Side-chain changes in a minibinder against a BrnT family toxin

An isoleucine on a strand of the target, a BrnT family toxin from Methylobacterium, lies where two helices of a 79-residue minibinder meet the site. Around it are other nonpolar strand residues, bordered by acidic side chains and arginines.

Target sequence: MGENDHPIWDDPKNNRNINERKIDFADLDAIFDGRFAIVTEYTRHDYGERRFNMLVEIGELILNVTFTKRPPKYRIISARIASRIERRMYHAKSQES

Starting binder: PSEETKKKIKELKKELKKEIKILPDAVDAAPDYERIEPYAEQLIILNLRIVKAMDNGDYEKARKIFKEFKEVLELLKAQ

This is the structural model for those sequences.
Amino acid sequence: MGENDHPIWDDPKNNRNINERKIDFADLDAIFDGRFAIVTEYTRHDYGERRFNMLVEIGELILNVTFTKRPPKYRIISARIASRIERRMYHAKSQES
Amino acid sequence: PSEETKKKIKELKKELKKEIKILPDAVDAAPDYERIEPYAEQLIILNLRIVKAMDNGDYEKARKIFKEFKEVLELLKAQ
Repeated sequence: MGENDHPIWDDPKNNRNINERKIDFADLDAIFDGRFAIVTEYTRHDYGERRFNMLVEIGELILNVTFTKRPPKYRIISARIASRIERRMYHAKSQES
Repeated sequence: PSEETKKKIKELKKELKKEIKILPDAVDAAPDYERIEPYAEQLIILNLRIVKAMDNGDYEKARKIFKEFKEVLELLKAQ
């Protein structure tokens, strides 16, 4: 619950992958601009804070993003390409608006 | 940007859309997601950077990043 709720990635493979990806979470900040998204909450409590999943489109690609809420900001934990089922659900829901 | 640059960006958007359209299927076809995960994450970020460059009217930057995108996509498919 305090600052120790965020384990540091000590795996050299994982650290190299992050560095080689050159992921900057600021690159994904645009997904929180109010665009259409499907948000669900995880029921797991592994980290002592609430986690959410977001299906959101950016750049013609539908992403599944895992994040936590740290008002007034968000903390992105991971992002992956949405599965076929998730993409179908995203398109169905976006068209109901 | 000039009308020529706008036309080049429109053409690049079409090419990107073709590659983006097949990307989820390539990920689904991979036998081991952990092997392709770093490439898929790279492709997410590269796609975003291409879109930003195109929105800024910077065709040459977008084209350069799109070349990198295609190279990473080939690496993903080869896993």

The structures and binding effects described here are computed, so they are plausible estimates rather than measurements. Each variant is made from, and compared with, the best design so far, called the reference.

Variant 1. On the binder's second helix, E41 grazes target I23 and A79, while N47 rests on target G59 and hydrogen-bonds to the backbone of I58 and G59. Is a variant with E41->K and N47->H a tighter or a looser binder? Result: Tighter, as predicted, and both changes are carried forward. H47 bonds to the backbone of target I58 and E60 and lies against G59, E60 and L61, while K41 only brushes target E20. The histidine's broader fit may explain the gain, but neither change is tested alone.

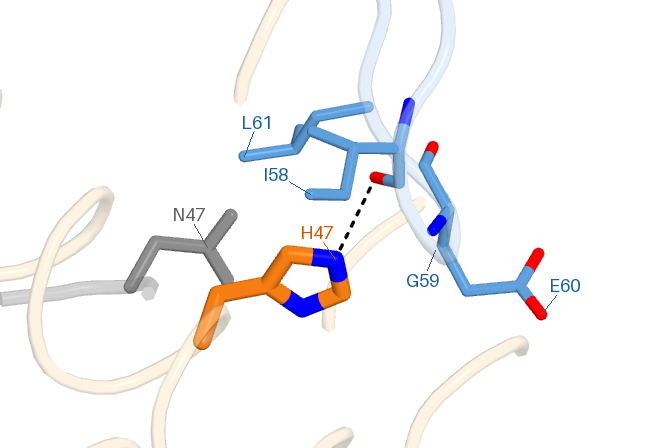
N47->H beside target I58, G59, E60 and L61, with the old side chain gray, the new one orange and target residues blue. Dashes in these pictures mark polar contacts in a single prediction; some don't hold up in repeat predictions, and the text doesn't count them.

Variant 2. Binder I20, on the first helix, rests against target E60 and L61. Does I20->G raise binding? Result: It doesn't; it sharply lowers predicted binding, and I20 stays. No reliable placement on the target emerges. Glycine removes the nonpolar side chain and tends to loosen helices, and either effect could be responsible.

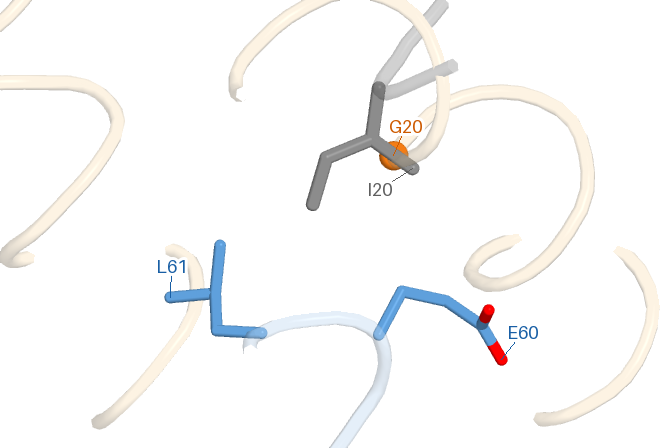
I20->G with target E60 and L61.

Variant 3. Binder V27, on the first helix, only just reaches target I81. Could V27->F boost affinity? Result: No, it is expected to reduce binding greatly and is dropped. F27 does press on I81, but binder I20 loses target L61, and binder H47 loses its hold on target E60. The bulky ring probably makes its contact at the expense of the fit elsewhere.

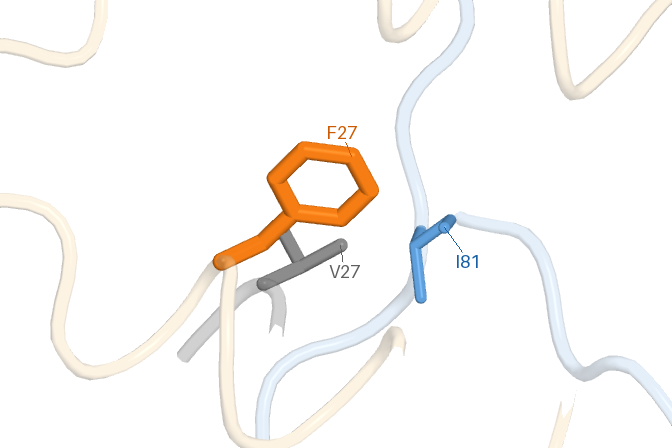
V27->F next to target I81.

Variant 4. Binder I20 touches target E60 and L61, and binder H47 lies along G59 to L61, bonding to the backbone of I58 and E60. Is there any binding benefit from I20->M with H47->M? Result: None. The pair is a large predicted liability and is not kept. M20 meets the same partners as before, and M47 touches target I58, G59 and L61 without hydrogen bonds. Losing those bonds is a plausible cause, though the more flexible M20 may share the blame.

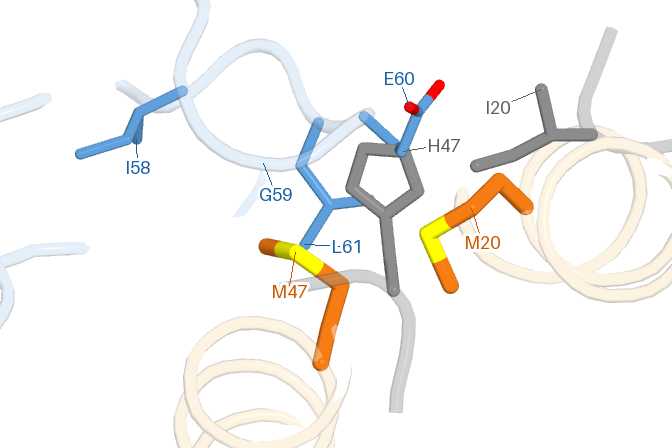
H47->M and I20->M with target I58, G59, E60 and L61.

Variant 5. Binder R49, on the second helix, forms a salt bridge with target D27. Does R49->F give a tighter or a looser binder? Result: Looser in the prediction, so R49 remains. F49 lies against D27, and the binder shifts on the target. A neutral ring cannot pair with the aspartate's charge, which likely accounts for the loss.

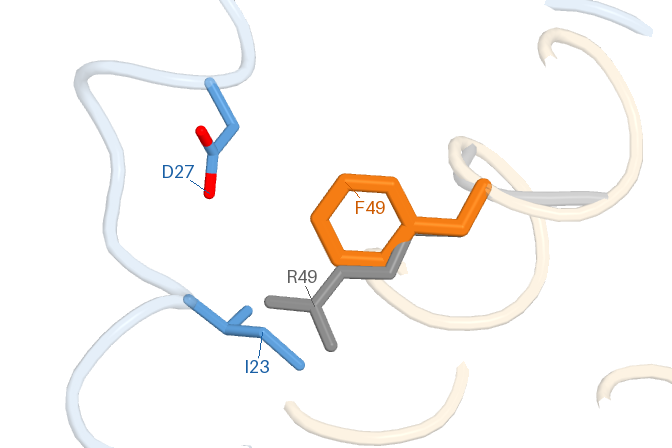
R49->F near target I23 and D27, with the old binder laid onto the new pose.

Variant 6. Binder P24, on the first helix, sits against target I81 and R87. Does P24->F strengthen binding? Result: It doesn't; modelled binding falls steeply, and the reference stands. The variant finds no dependable pose, so its contacts cannot be read. There may be too little room here for a large aromatic ring.

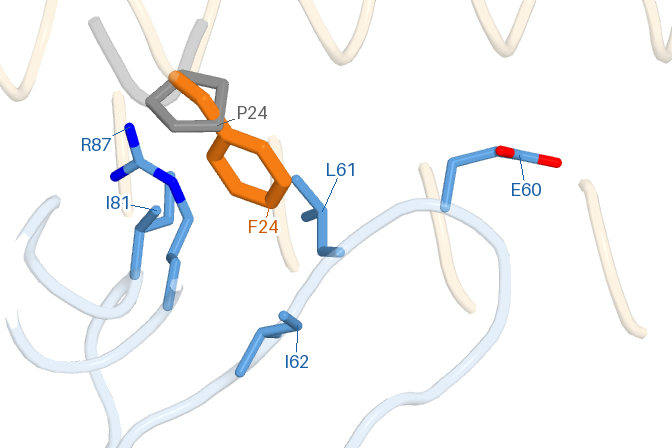
P24->F laid onto the earlier design's pose, among target E60, L61, I62, I81 and R87.

Variant 7. Binder L48, on the second helix, contacts target L28 and I58. Could L48->E improve affinity? Result: No, predicted binding is much weaker, and the change is discarded. The binder's position becomes uncertain. A likely reason is that glutamate brings a negative charge against nonpolar side chains and close to the acidic target D27.

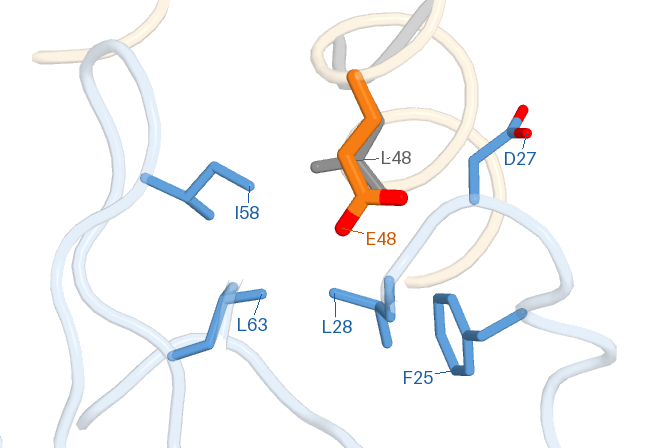
L48->E laid onto the earlier design's pose, among target F25, D27, L28, I58 and L63.

Variant 8. Binder L23, on the first helix, leans on target I81, while E34, on the second, has no lasting contact with the target. Is anything gained from L23->V with E34->Q? Result: No. The pair is a predicted liability and is left behind. V23 still meets I81, and Q34 still lacks a steady partner. Binder H47 trades its backbone bond at target E60 for one at G59, and binder K17 gains a salt bridge to E60. Valine, shorter and less suited to helices, may be the cause, but its effect is not isolated.

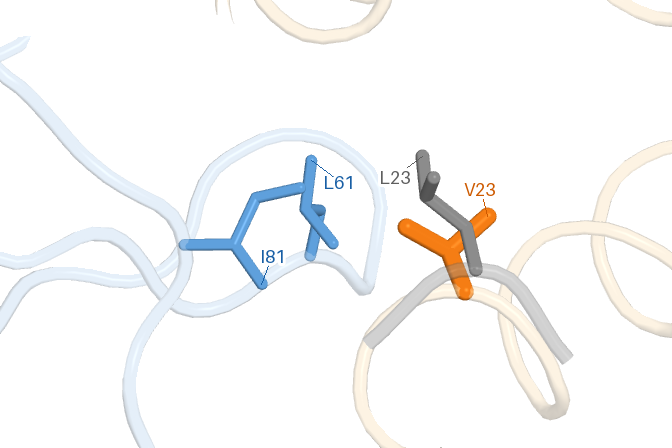
L23->V with target L61 and I81.

Variant 9. Binder P24 still touches target I81 and R87. Relative to the reference, is the P24->N variant tighter or looser? Result: It is predicted to be tighter and becomes the reference. N24 keeps only R87, but binder V27 now settles on I81, and binder Y33 meets target R80 and bonds to the backbone of I81. Some contacts go, including binder D25's salt bridge to R87 and binder H47's bond to target E60. Replacing rigid proline with a modestly sized residue may let its neighbors seat better.

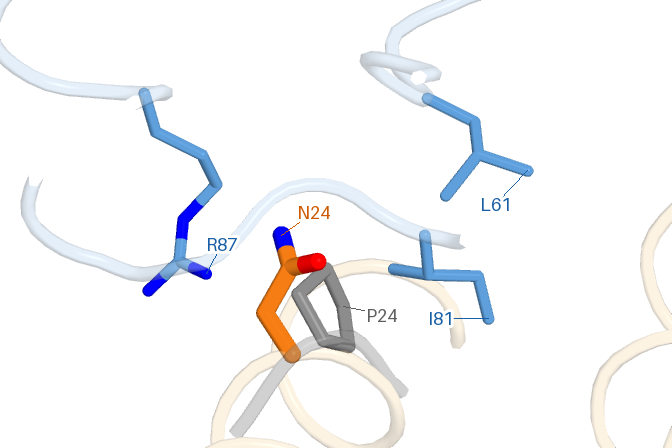
P24->N with target L61, I81 and R87.

Variant 10. Binder V27 now rests on target I81, and binder L48 on target D27, L28 and I58. Do V27->I and L48->V together raise binding? Result: They don't; predicted binding is flat, and neither is kept. I27 retains I81, V48 loses L28, and binder Y33 lets go of target R80 and I81. These conservative changes seem tolerated, although opposing effects could be cancelling.

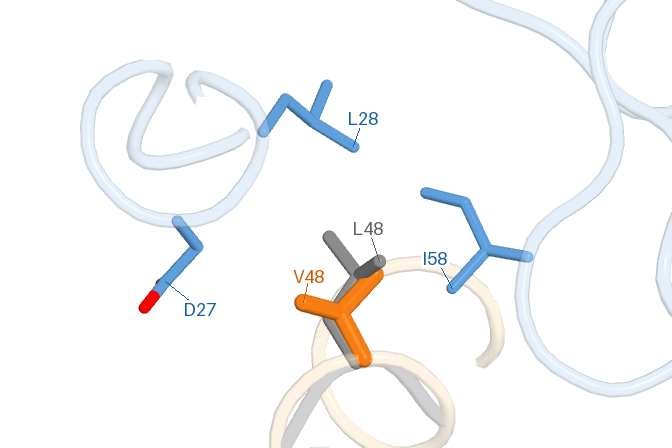
L48->V with target D27, L28 and I58.

Variant 11. In the reference, binder I45 on the second helix only skims target D27. Could I45->S boost affinity? Result: No, binding is expected to stay level, and I45 is retained. S45 brushes target K22 and I23, and binder I44 picks up I23. With so light a contact to begin with, there is probably little to lose.

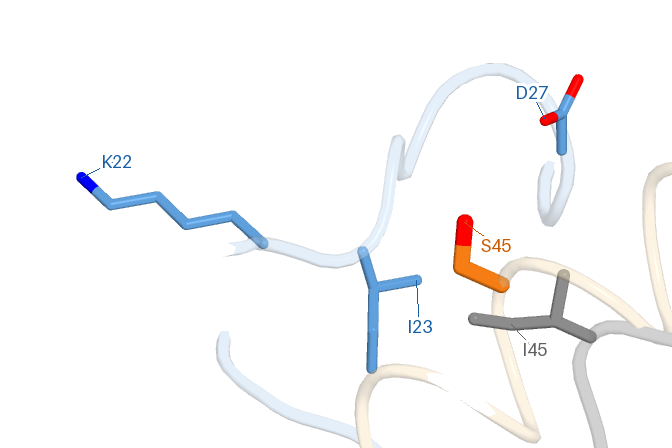
I45->S near target K22, I23 and D27.

Variant 12. Binder L48 lies against target D27, L28 and I58. Is there any benefit from L48->I? Result: No benefit and no harm are predicted, so the reference holds. I48 touches the same residues, suggesting that the branching of this side chain matters little.

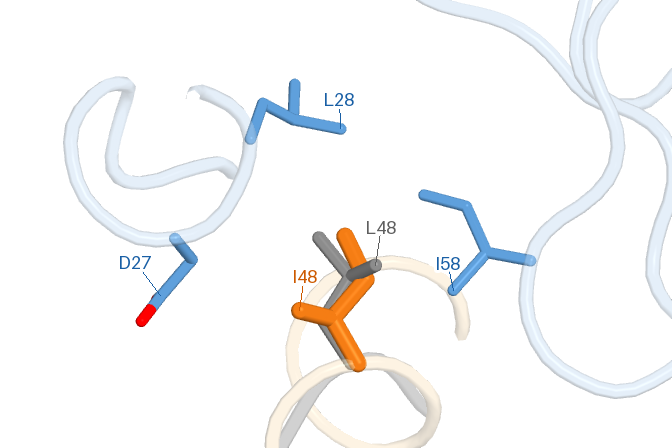
L48->I with target D27, L28 and I58.

Variant 13. Binder D28, on the first helix, makes a salt bridge with target R87. Is the D28->N variant tighter or looser? Result: Neither; computed affinity roughly matches the reference, which keeps D28. N28 rests on target R84 instead, and binder K52 gains a salt bridge to target D27. The original charge pair may be worth little, or the new one may offset its loss.

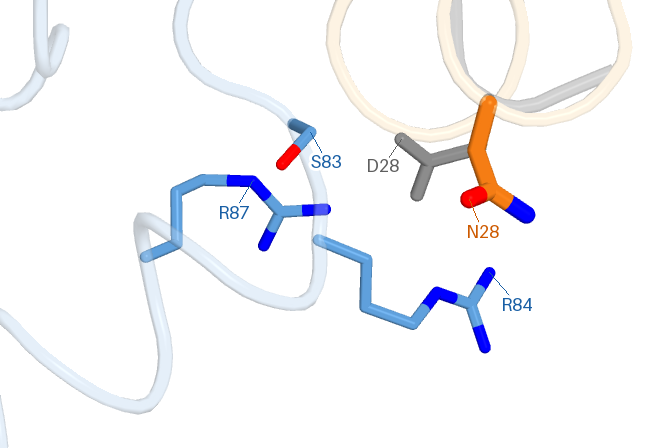
D28->N near target S83, R84 and R87.

Variant 14. Binder V27 sits on target I81. Does V27->A raise binding? Result: It doesn't; modelled binding is about the same, and V27 stays. A27 makes no consistent contact with the target, which suggests that the valine's contact contributes little.

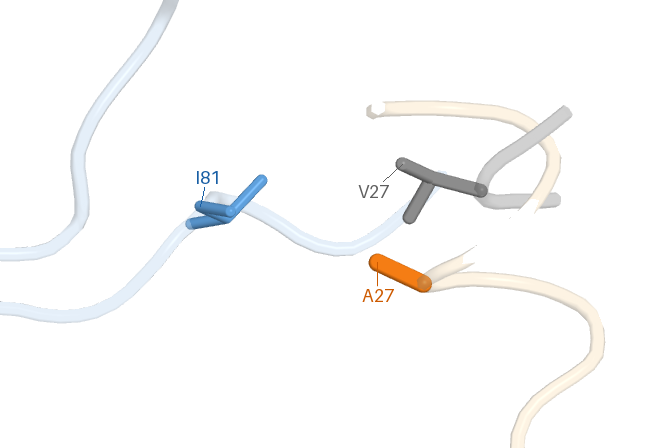
V27->A next to target I81.

Variant 15. Binder L48 touches target D27, L28 and I58. Could L48->H increase affinity? Result: No, predicted binding stays level, and the change is not adopted. The binder shifts, with H48 lying against D27 and L28 and bonding to the backbone of D27. Binder I44 reaches target L28, and binder H47 reaches target I58. These gains may simply balance the loss of leucine's nonpolar contact.

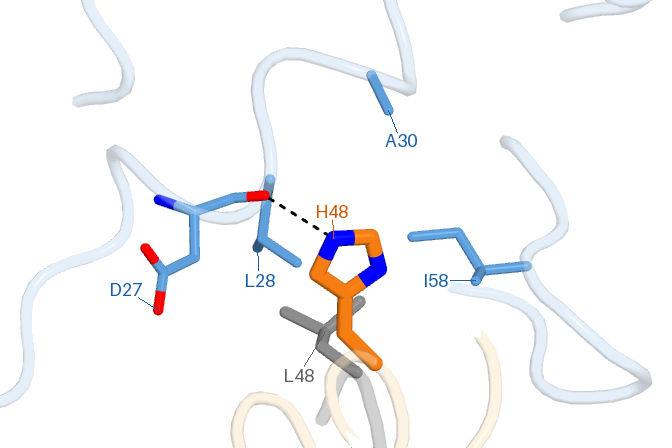
L48->H with target D27, L28, A30 and I58.

Variant 16. Binder L48 spans target D27, L28 and I58. Does L48->A bring any benefit? Result: Yes, a predicted benefit, and this variant becomes the reference. A48 touches only D27, but binder I44 gains target L28, I45 gains D27 and H47 gains I58, while binder K41 loses target I23. A small, helix-favoring residue probably lets the second helix sit closer, so that its neighbors do the packing.

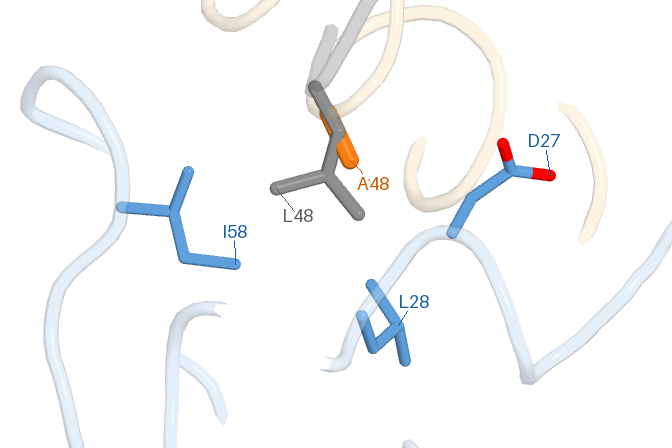
L48->A with target D27, L28 and I58.

Variant 17. Binder V27 remains against target I81. Does V27->E make the binder tighter or looser? Result: Far looser by prediction, so V27 is kept. No trustworthy pose is found. Since alanine is tolerated here, the likely problem is a charge placed against nonpolar I81, more than the loss of valine.

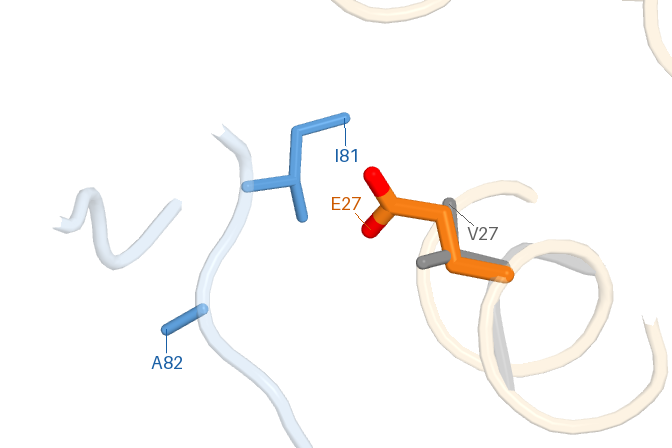
V27->E laid onto the earlier design's pose, beside target I81 and A82.

The best design overall is variant 16, which carries P24->N, E41->K, N47->H and L48->A. It is predicted to bind far better than the starting binder, with a confidently modelled interface.

Final binder: PSEETKKKIKELKKELKKEIKILNDAVDAAPDYERIEPYAKQLIILHARIVKAMDNGDYEKARKIFKEFKEVLELLKAQ

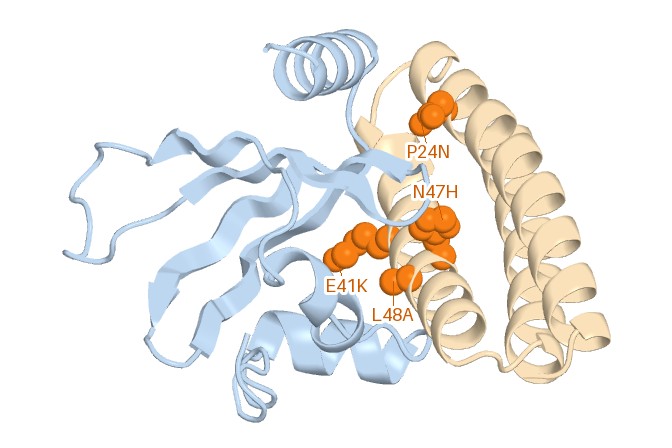
The final complex, with the target pale blue, the binder pale orange and side chains that differ from the start as orange spheres.

Against this target, the predictions favor nonpolar side chains over the strands: binder I20 on target L61, L23 on I81, V51 on I58, and I44 across L63, A79, R80 and I81. Binder I44 and V51 are never varied, so their roles rest on contacts alone. At the polar edges, the predictions favor arginine at binder position 49 to pair with target D27. They also point to a hydrogen-bonding residue at position 47 for the target backbone near I58 and G59, although histidine's gain is seen only together with K41.

Larger side chains are not always better. Alanine is the favored residue at binder position 48 and asparagine at 24, each apparently helping its neighbors reach the target. Position 27 suits a small or medium nonpolar side chain, while 28 tolerates asparagine and 45 tolerates serine, at least alongside L48. The predictions argue against glycine at binder position 20, phenylalanine at 24, 27 or 49, and glutamate at 27 or 48.